# Mutating a minibinder against PqqD

The target is the pyrroloquinoline quinone biosynthesis peptide chaperone PqqD, from Alphaproteobacteria.

Target sequence: MTAQAPIGSDSKPRLPRGVRLKYDETRGEWLLLAPERVIKLDSIAVEILKRCDGNAGFDAIVDDLVAQFSAERGRVETDVRALLGELAAKRMVDL

Starting minibinder: QNQEALDEALLVLELFLEQIPEQADDYSAEEWVEQIVRLRKRYLRQGLLTDRIKRKFRQLLREVAKVYGISEAEVRRLAIEAWRAQ

Folding the sequences together gives this model.
């Protein structure tokens, strides 16, 4: 299977068991944590992942980010798809 | 490059150590040990088992023993079993 399965409108991304967002006060940065893996997150990634609650569909996440940040939808969609695909390949997001 | 991979491994292990007491209610001692062993095997395959990294793995096992109130010998037994099963 490919590392980045197509993300359809029926996809509802969520963080798997044991994966969580954490603000690391010591290092002053946001992290996506699992016991075996740490990924440093920029501010855009944090906003995407805050919406990955297992209830919001891909398009809903994109639309909300577009509205909140007044951003071009095509760009937001591309960024969300790339991040979620990369993280799904690392088993840090369930699609 | 190898130094970047070692720096990342040390960060991962430091954060792993912090998570054990923070999430003791979410995982059993056996589950933590299984994850520690899986990670050690990954670093072995990547050539990252320096003396410092090995010491961090020993520290993780001691933390499991401390948090769950079991002996270090029991934790070592769990680690041997996990190593053989994986």
């Amino acid at each position: 299977m490919t590392a980045q399965a197509p993300i359809g409108s029926d996809s509802k991304p969520r963080l798997p068991r044991g994966v969580r967002l954490k603000y690391d006060e010591t290092r002053g940065e946001w992290l996506l944590l699992a016991p075996e893996r740490v990924i440093k997150l920029d501010s855009i990634a944090v906003e995407i992942l805050k919406r990955c609650d297992g209830n919001a569909g891909f398009d809903a996440i994109v639309d909300d980010l577009v509205a909140q940040f007044s951003a071009e939808r095509g760009r937001v969609e591309t960024d969300v798809r790339a991040l979620l695909g990369e993280l799904a390949a690392k088993r840090m997001v369930d699609l | 490059q190898n130094q970047e991979a070692l720096d990342e491994a040390l960060l991962v292990l430091e954060l792993f150590l912090e998570q054990i007491p923070e999430q003791a209610d979410d995982y059993s001692a056996e589950e933590w040990v299984e994850q520690i062993v899986r990670l050690r095997k990954r670093y072995l395959r990547q050539g990252l088992l320096t003396d410092r990294i090995k010491r961090k793995f020993r520290q993780l096992l001691r933390e499991v023993a401390k948090v769950y109130g079991i002996s270090e010998a029991e934790v070592r037994r769990l680690a041997i079993e996990a190593w053989r099963a994986q």

Every structure and outcome here is a computed prediction, and none comes from a measurement.

## Q19N

The binder's Q19, in helix 1, only grazes the target's R20, A34 and P35. Carrying Q19N, the binder is predicted to attach less firmly. No reliable pose emerges. Asparagine keeps the amide but is a carbon shorter, so reach may matter here.

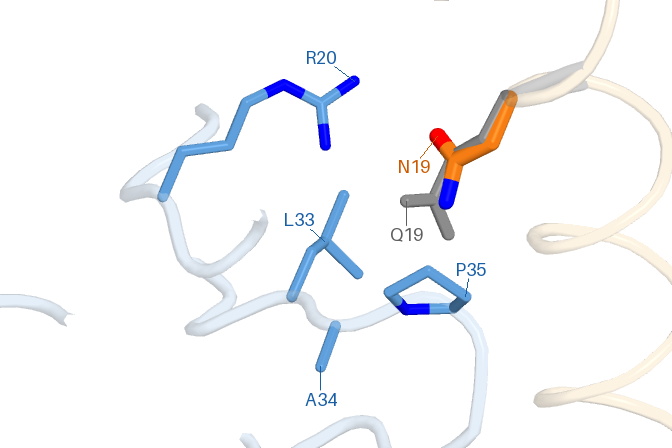
Q19N laid onto the earlier pose near target R20, L33, A34 and P35, with the old side chain gray, the new one orange and the target's residues blue. Each close-up shows one of several predicted models, with close polar atoms joined by dashes; the description keeps to bonds found in a majority of the models.

## Q19M

This mutant replaces the same lightly touching glutamine with methionine. Q19M is a predicted loss for binding, and its pose is uncertain. Methionine has the length but no amide, which suggests that the position needs both.

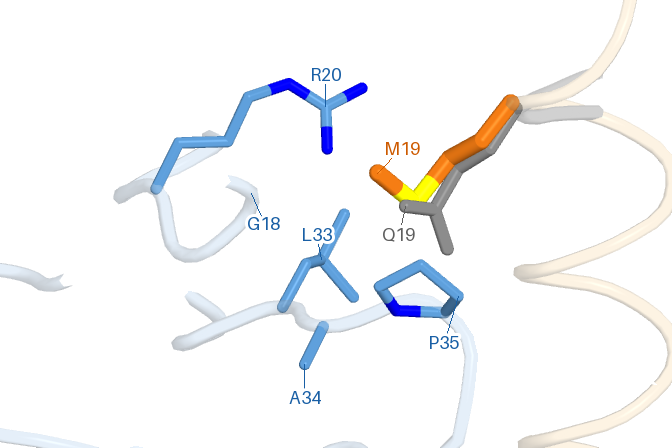
Q19M laid onto the earlier pose near target G18, R20, L33, A34 and P35.

## L39M

In helix 2, the binder's L39 brushes the target's E36. With L39M, the binder ends up binding worse in the prediction. The complex cannot be placed with confidence, and so slight an original contact does not explain why.

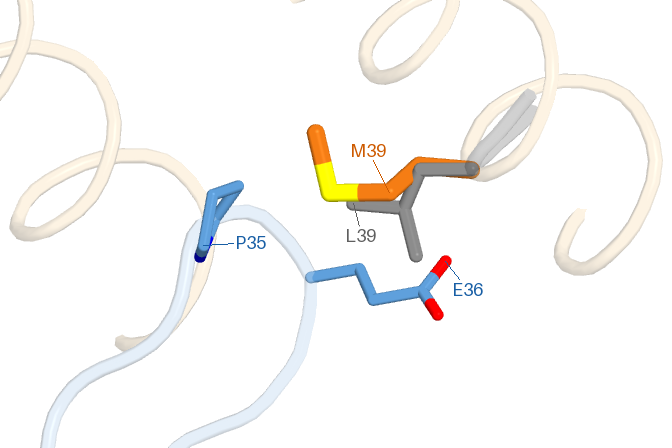
L39M beside target P35 and E36.

## Q23E

The binder's Q23 sits in the loop after helix 1, just within reach of the target's R20. Once Q23E is made, the modelled interaction is undermined. An acid near arginine looks attractive, yet no dependable pose results. The binder already has E22 and D26 nearby, so more negative charge may be unwelcome.

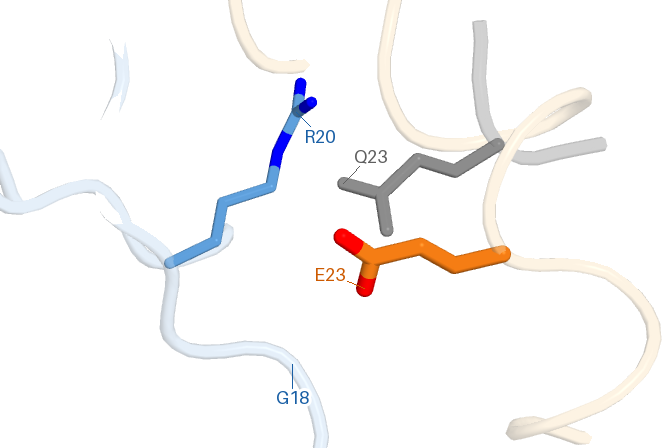
Q23E beside target G18 and R20.

## E31D

The binder's E31, in helix 2, forms a salt bridge with the target's R17. The binder bearing E31D is predicted to underperform the working design. Its placement is unresolved. Aspartate retains the charge but may be too short for the bridge.

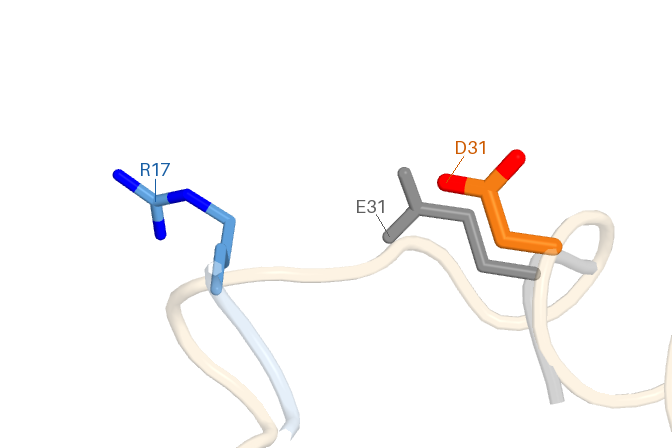
E31D beside target R17.

## Y27A

The binder's loop residue Y27 rests against the target's R17 and G18. For the Y27A mutant, predicted binding deteriorates, with no trustworthy pose. Glycine leaves the target's backbone exposed, and alanine probably cannot cover it as a flat ring does.

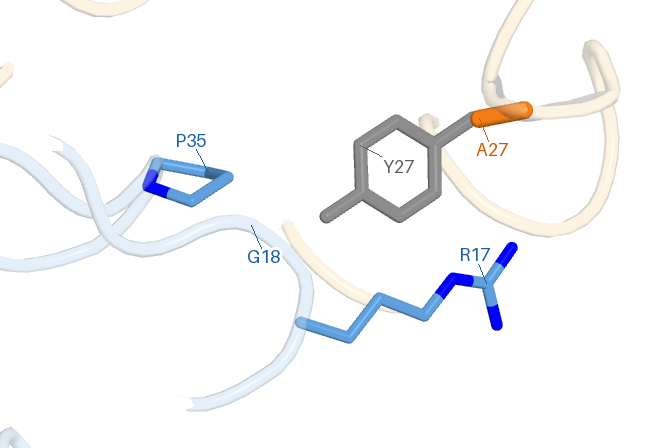
Y27A laid onto the earlier pose near target R17, G18 and P35.

## V12F

In helix 1, the binder's V12 nestles against the target's E36 and V38. Carrying V12F, the binder is expected to hold on less firmly. No clear binding arrangement appears, perhaps because the ring crowds a space suited to valine.

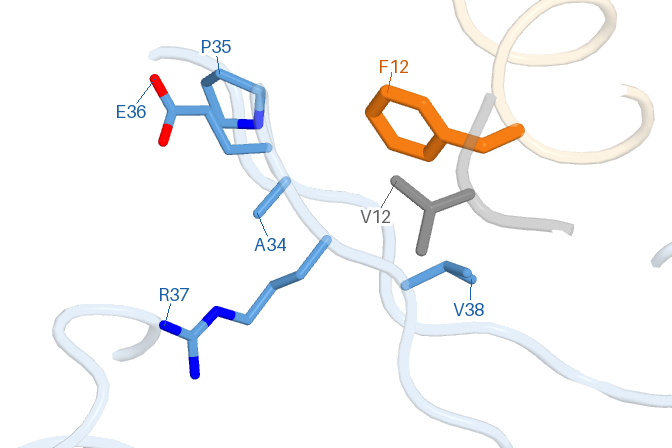
V12F beside target A34, P35, E36, R37 and V38.

## L39I

Here the binder's L39, at the fringe of the target's E36, becomes isoleucine. L39I is a computed loss for binding and leaves the pose in doubt. As with methionine, the contacts offer no explanation, though leucine's shape may help support the binder's own fold.

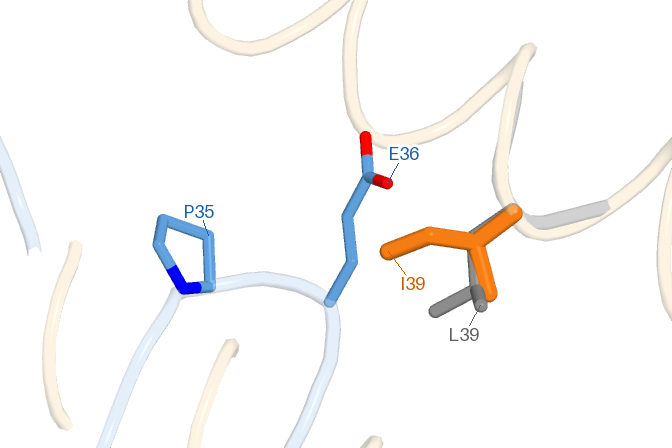
L39I laid onto the earlier pose near target P35 and E36.

## R38I

The binder's R38, in helix 2, makes a salt bridge with the target's E36. As for R38I, the binder ends up with worse predicted binding and no settled pose. Isoleucine cannot pair with a carboxylate, so the missing bridge is the likely cause.

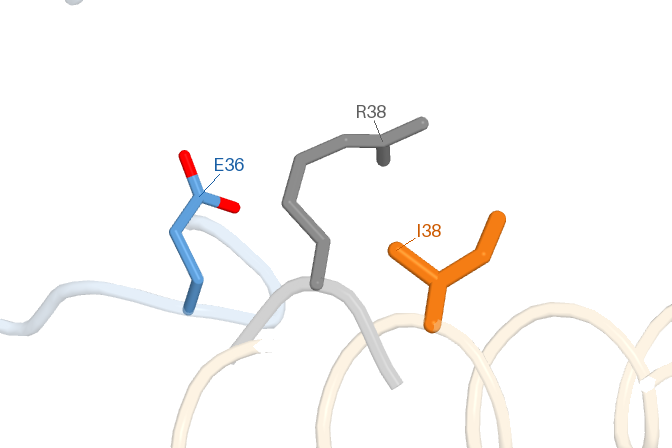
R38I beside target E36.

## Y27K

Lysine takes the place of the binder's Y27, which lies on the target's R17 and G18. Once Y27K is made, the predicted interaction weakens, and the docking is unreliable. Like alanine, lysine lacks a ring, and its positive charge may also repel R17.

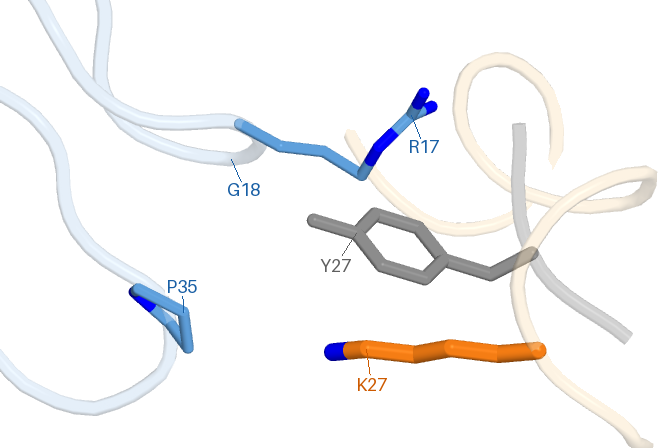
Y27K beside target R17, G18 and P35.

## Q23D

The binder's Q23, hardly in contact with the target's R20, becomes aspartate. The binder bearing Q23D falls short of the working design in the prediction. It too lacks a convincing pose. Both acids do poorly here, pointing to charge more than length.

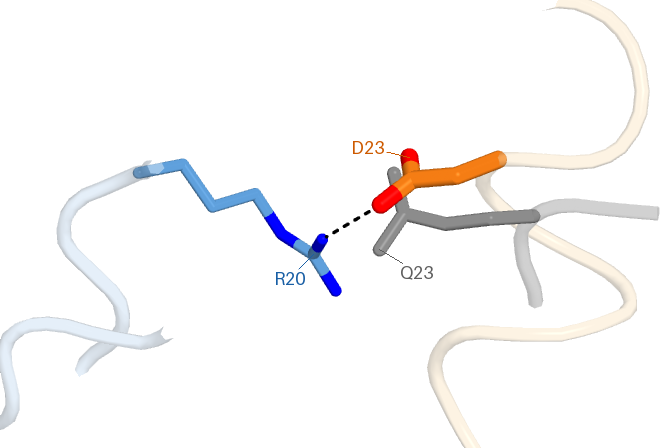
Q23D beside target R20.

## V12S

This mutant puts serine at the binder's V12, which sits against the target's E36 and V38. For V12S, binding is expected to deteriorate, and the pose is indeterminate. Serine is small and polar where phenylalanine is bulky, so the site seems to prefer a compact hydrophobic group.

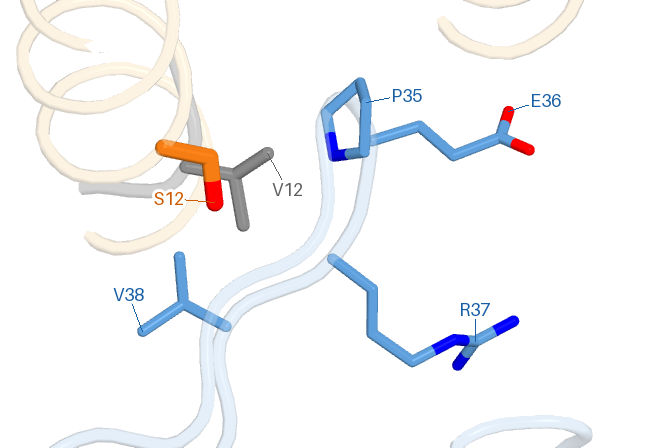
V12S beside target P35, E36, R37 and V38.

## Q23H

Histidine replaces the binder's Q23 and its faint contact with the target's R20. Carrying Q23H, the binder is predicted to attach far more firmly, and this becomes the working design.

H23 both packs against R20 and hydrogen bonds to it. A largely neutral ring can plausibly do this without the extra charge the acids bring. The neighborhood shifts too: the binder's Q19 now rests on the target's L33 and hydrogen bonds to the A34 backbone, while the binder's D26 gains a salt bridge with R20. Salt bridges from the binder's E18 to the target's K22, and from the binder's E22 to R20, disappear. The benefit may come from this whole rearrangement.

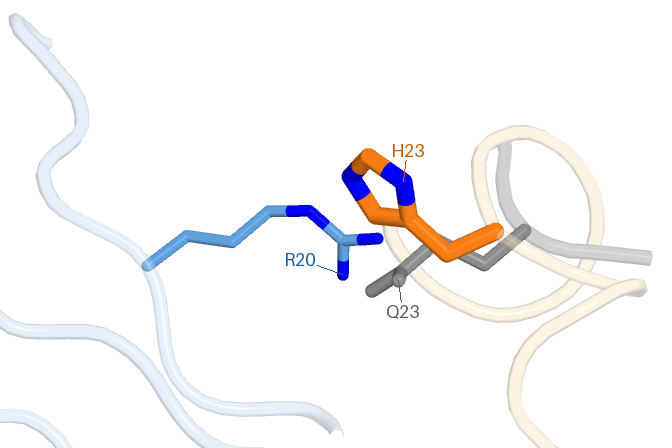
Q23H beside target R20.

## Y27F

In the working design, the binder's Y27 lies against the target's R17 and G18 and hydrogen bonds to the R17 backbone. Y27F is a predicted gain for binding and is carried forward.

F27 keeps the packing without the hydrogen bond, while the binder's V12 loses touch with the target's V38. Together with the alanine and lysine mutants, this suggests that the ring is what counts. The contacts do not show why dropping the hydroxyl helps.

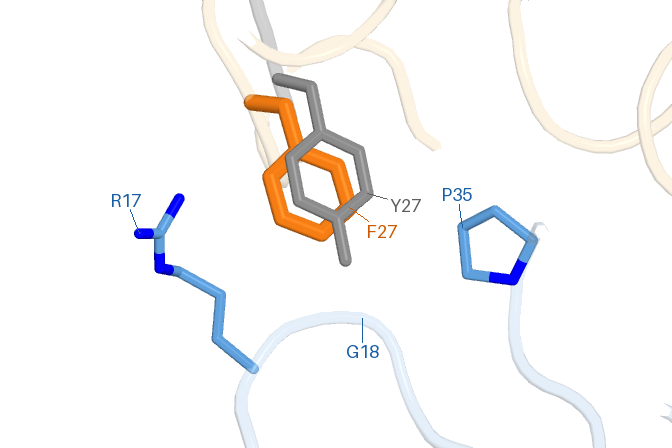
Y27F beside target R17, G18 and P35.

## Q35H

The binder's Q35, in helix 2, leans on the target's P35 and E36. With Q35H, the binder ends up binding better in the model, so the mutation joins the working design.

H35 retains that packing and adds a hydrogen bond to E36. The binder's V12 regains the target's V38, and the binder's F27 now reaches P35. Histidine probably suits this spot by offering a flat face to proline and a donor to glutamate.

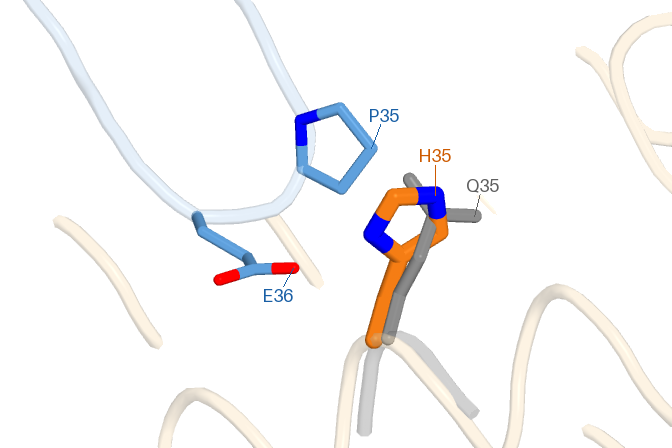
Q35H beside target P35 and E36.

## L15F

In helix 1, the binder's L15 contacts the target's strand residues L33 and V38. Once L15F is made, the predicted interaction stays about as strong as in the working design, which keeps leucine.

F15 additionally reaches the target's K22, D24 and L31. Broader contact brings no evident benefit, perhaps because leucine already covers the useful hydrophobic surface.

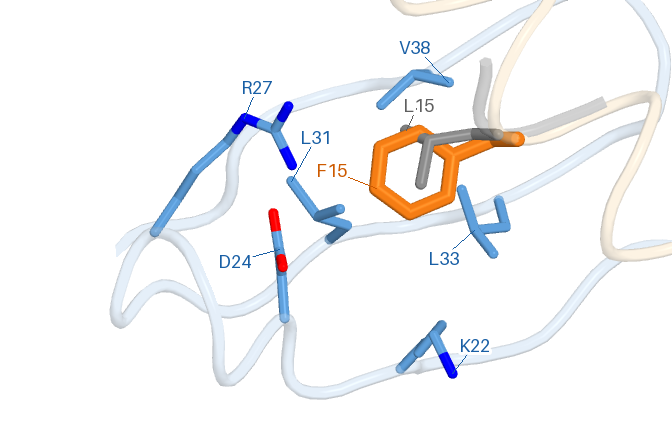
L15F beside target K22, D24, R27, L31, L33 and V38.

## F16L

The binder's F16, also in helix 1, sits against the target's P35. The binder bearing F16L is predicted to perform much like the working design, and the mutation is not kept.

L16 still covers P35, and the binder's R42 picks up a salt bridge with the target's E36. Either hydrophobic side chain appears adequate here.

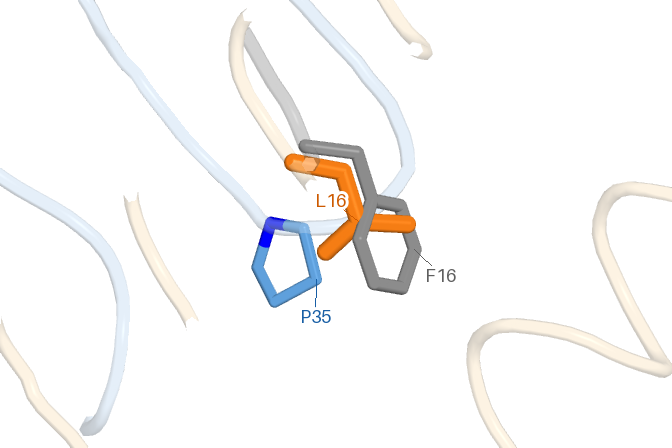
F16L beside target P35.

## The final design

The best design combines Q23H, Y27F and Q35H. It is predicted to bind far better than the starting design, with a confidently modelled interface.

Final sequence: QNQEALDEALLVLELFLEQIPEHADDFSAEEWVEHIVRLRKRYLRQGLLTDRIKRKFRQLLREVAKVYGISEAEVRRLAIEAWRAQ

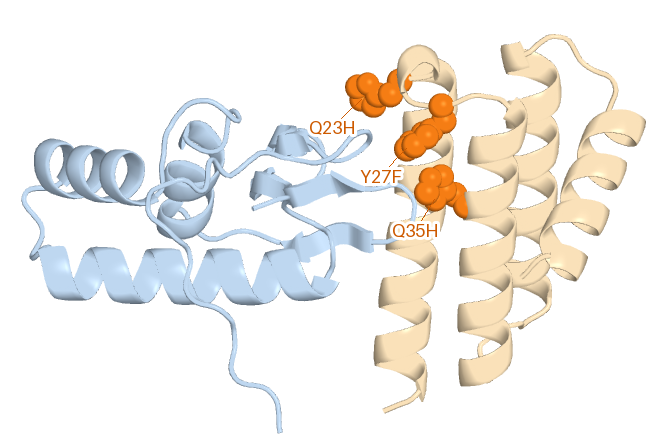
The whole final complex, with the target pale blue, the binder pale orange and the side chains that differ from the start as orange spheres.

## What PqqD wants from a binder

Along the target's R17, G18 and R20, the predictions favor rings supported by well-placed acids. In the binder, that means histidine at 23 against R20, phenylalanine at 27 over R17 and G18, D26 paired with R20, and a full-length glutamate at 31 paired with R17.

Around the target's P35 and E36, they favor packing combined with hydrogen bond donors. The binder's F16, F27, W32 and H35 surround the proline, while its H35 and R38 engage the glutamate side chain and its R42 bonds to the backbone. Leucine remains the preferred residue at binder position 39.

On the target's L33 and V38, modest hydrophobic side chains appear sufficient: valine at binder position 12 and leucine at 15, with glutamine at 19 reaching the A34 backbone. Positions 15 and 16 each accept leucine or phenylalanine.

The predictions argue against acids at binder position 23, losing the ring at 27, shortening E31, and replacing R38 with isoleucine. They also disfavor a bulky or polar residue at 12, and even conservative swaps at the lightly touching positions 19 and 39.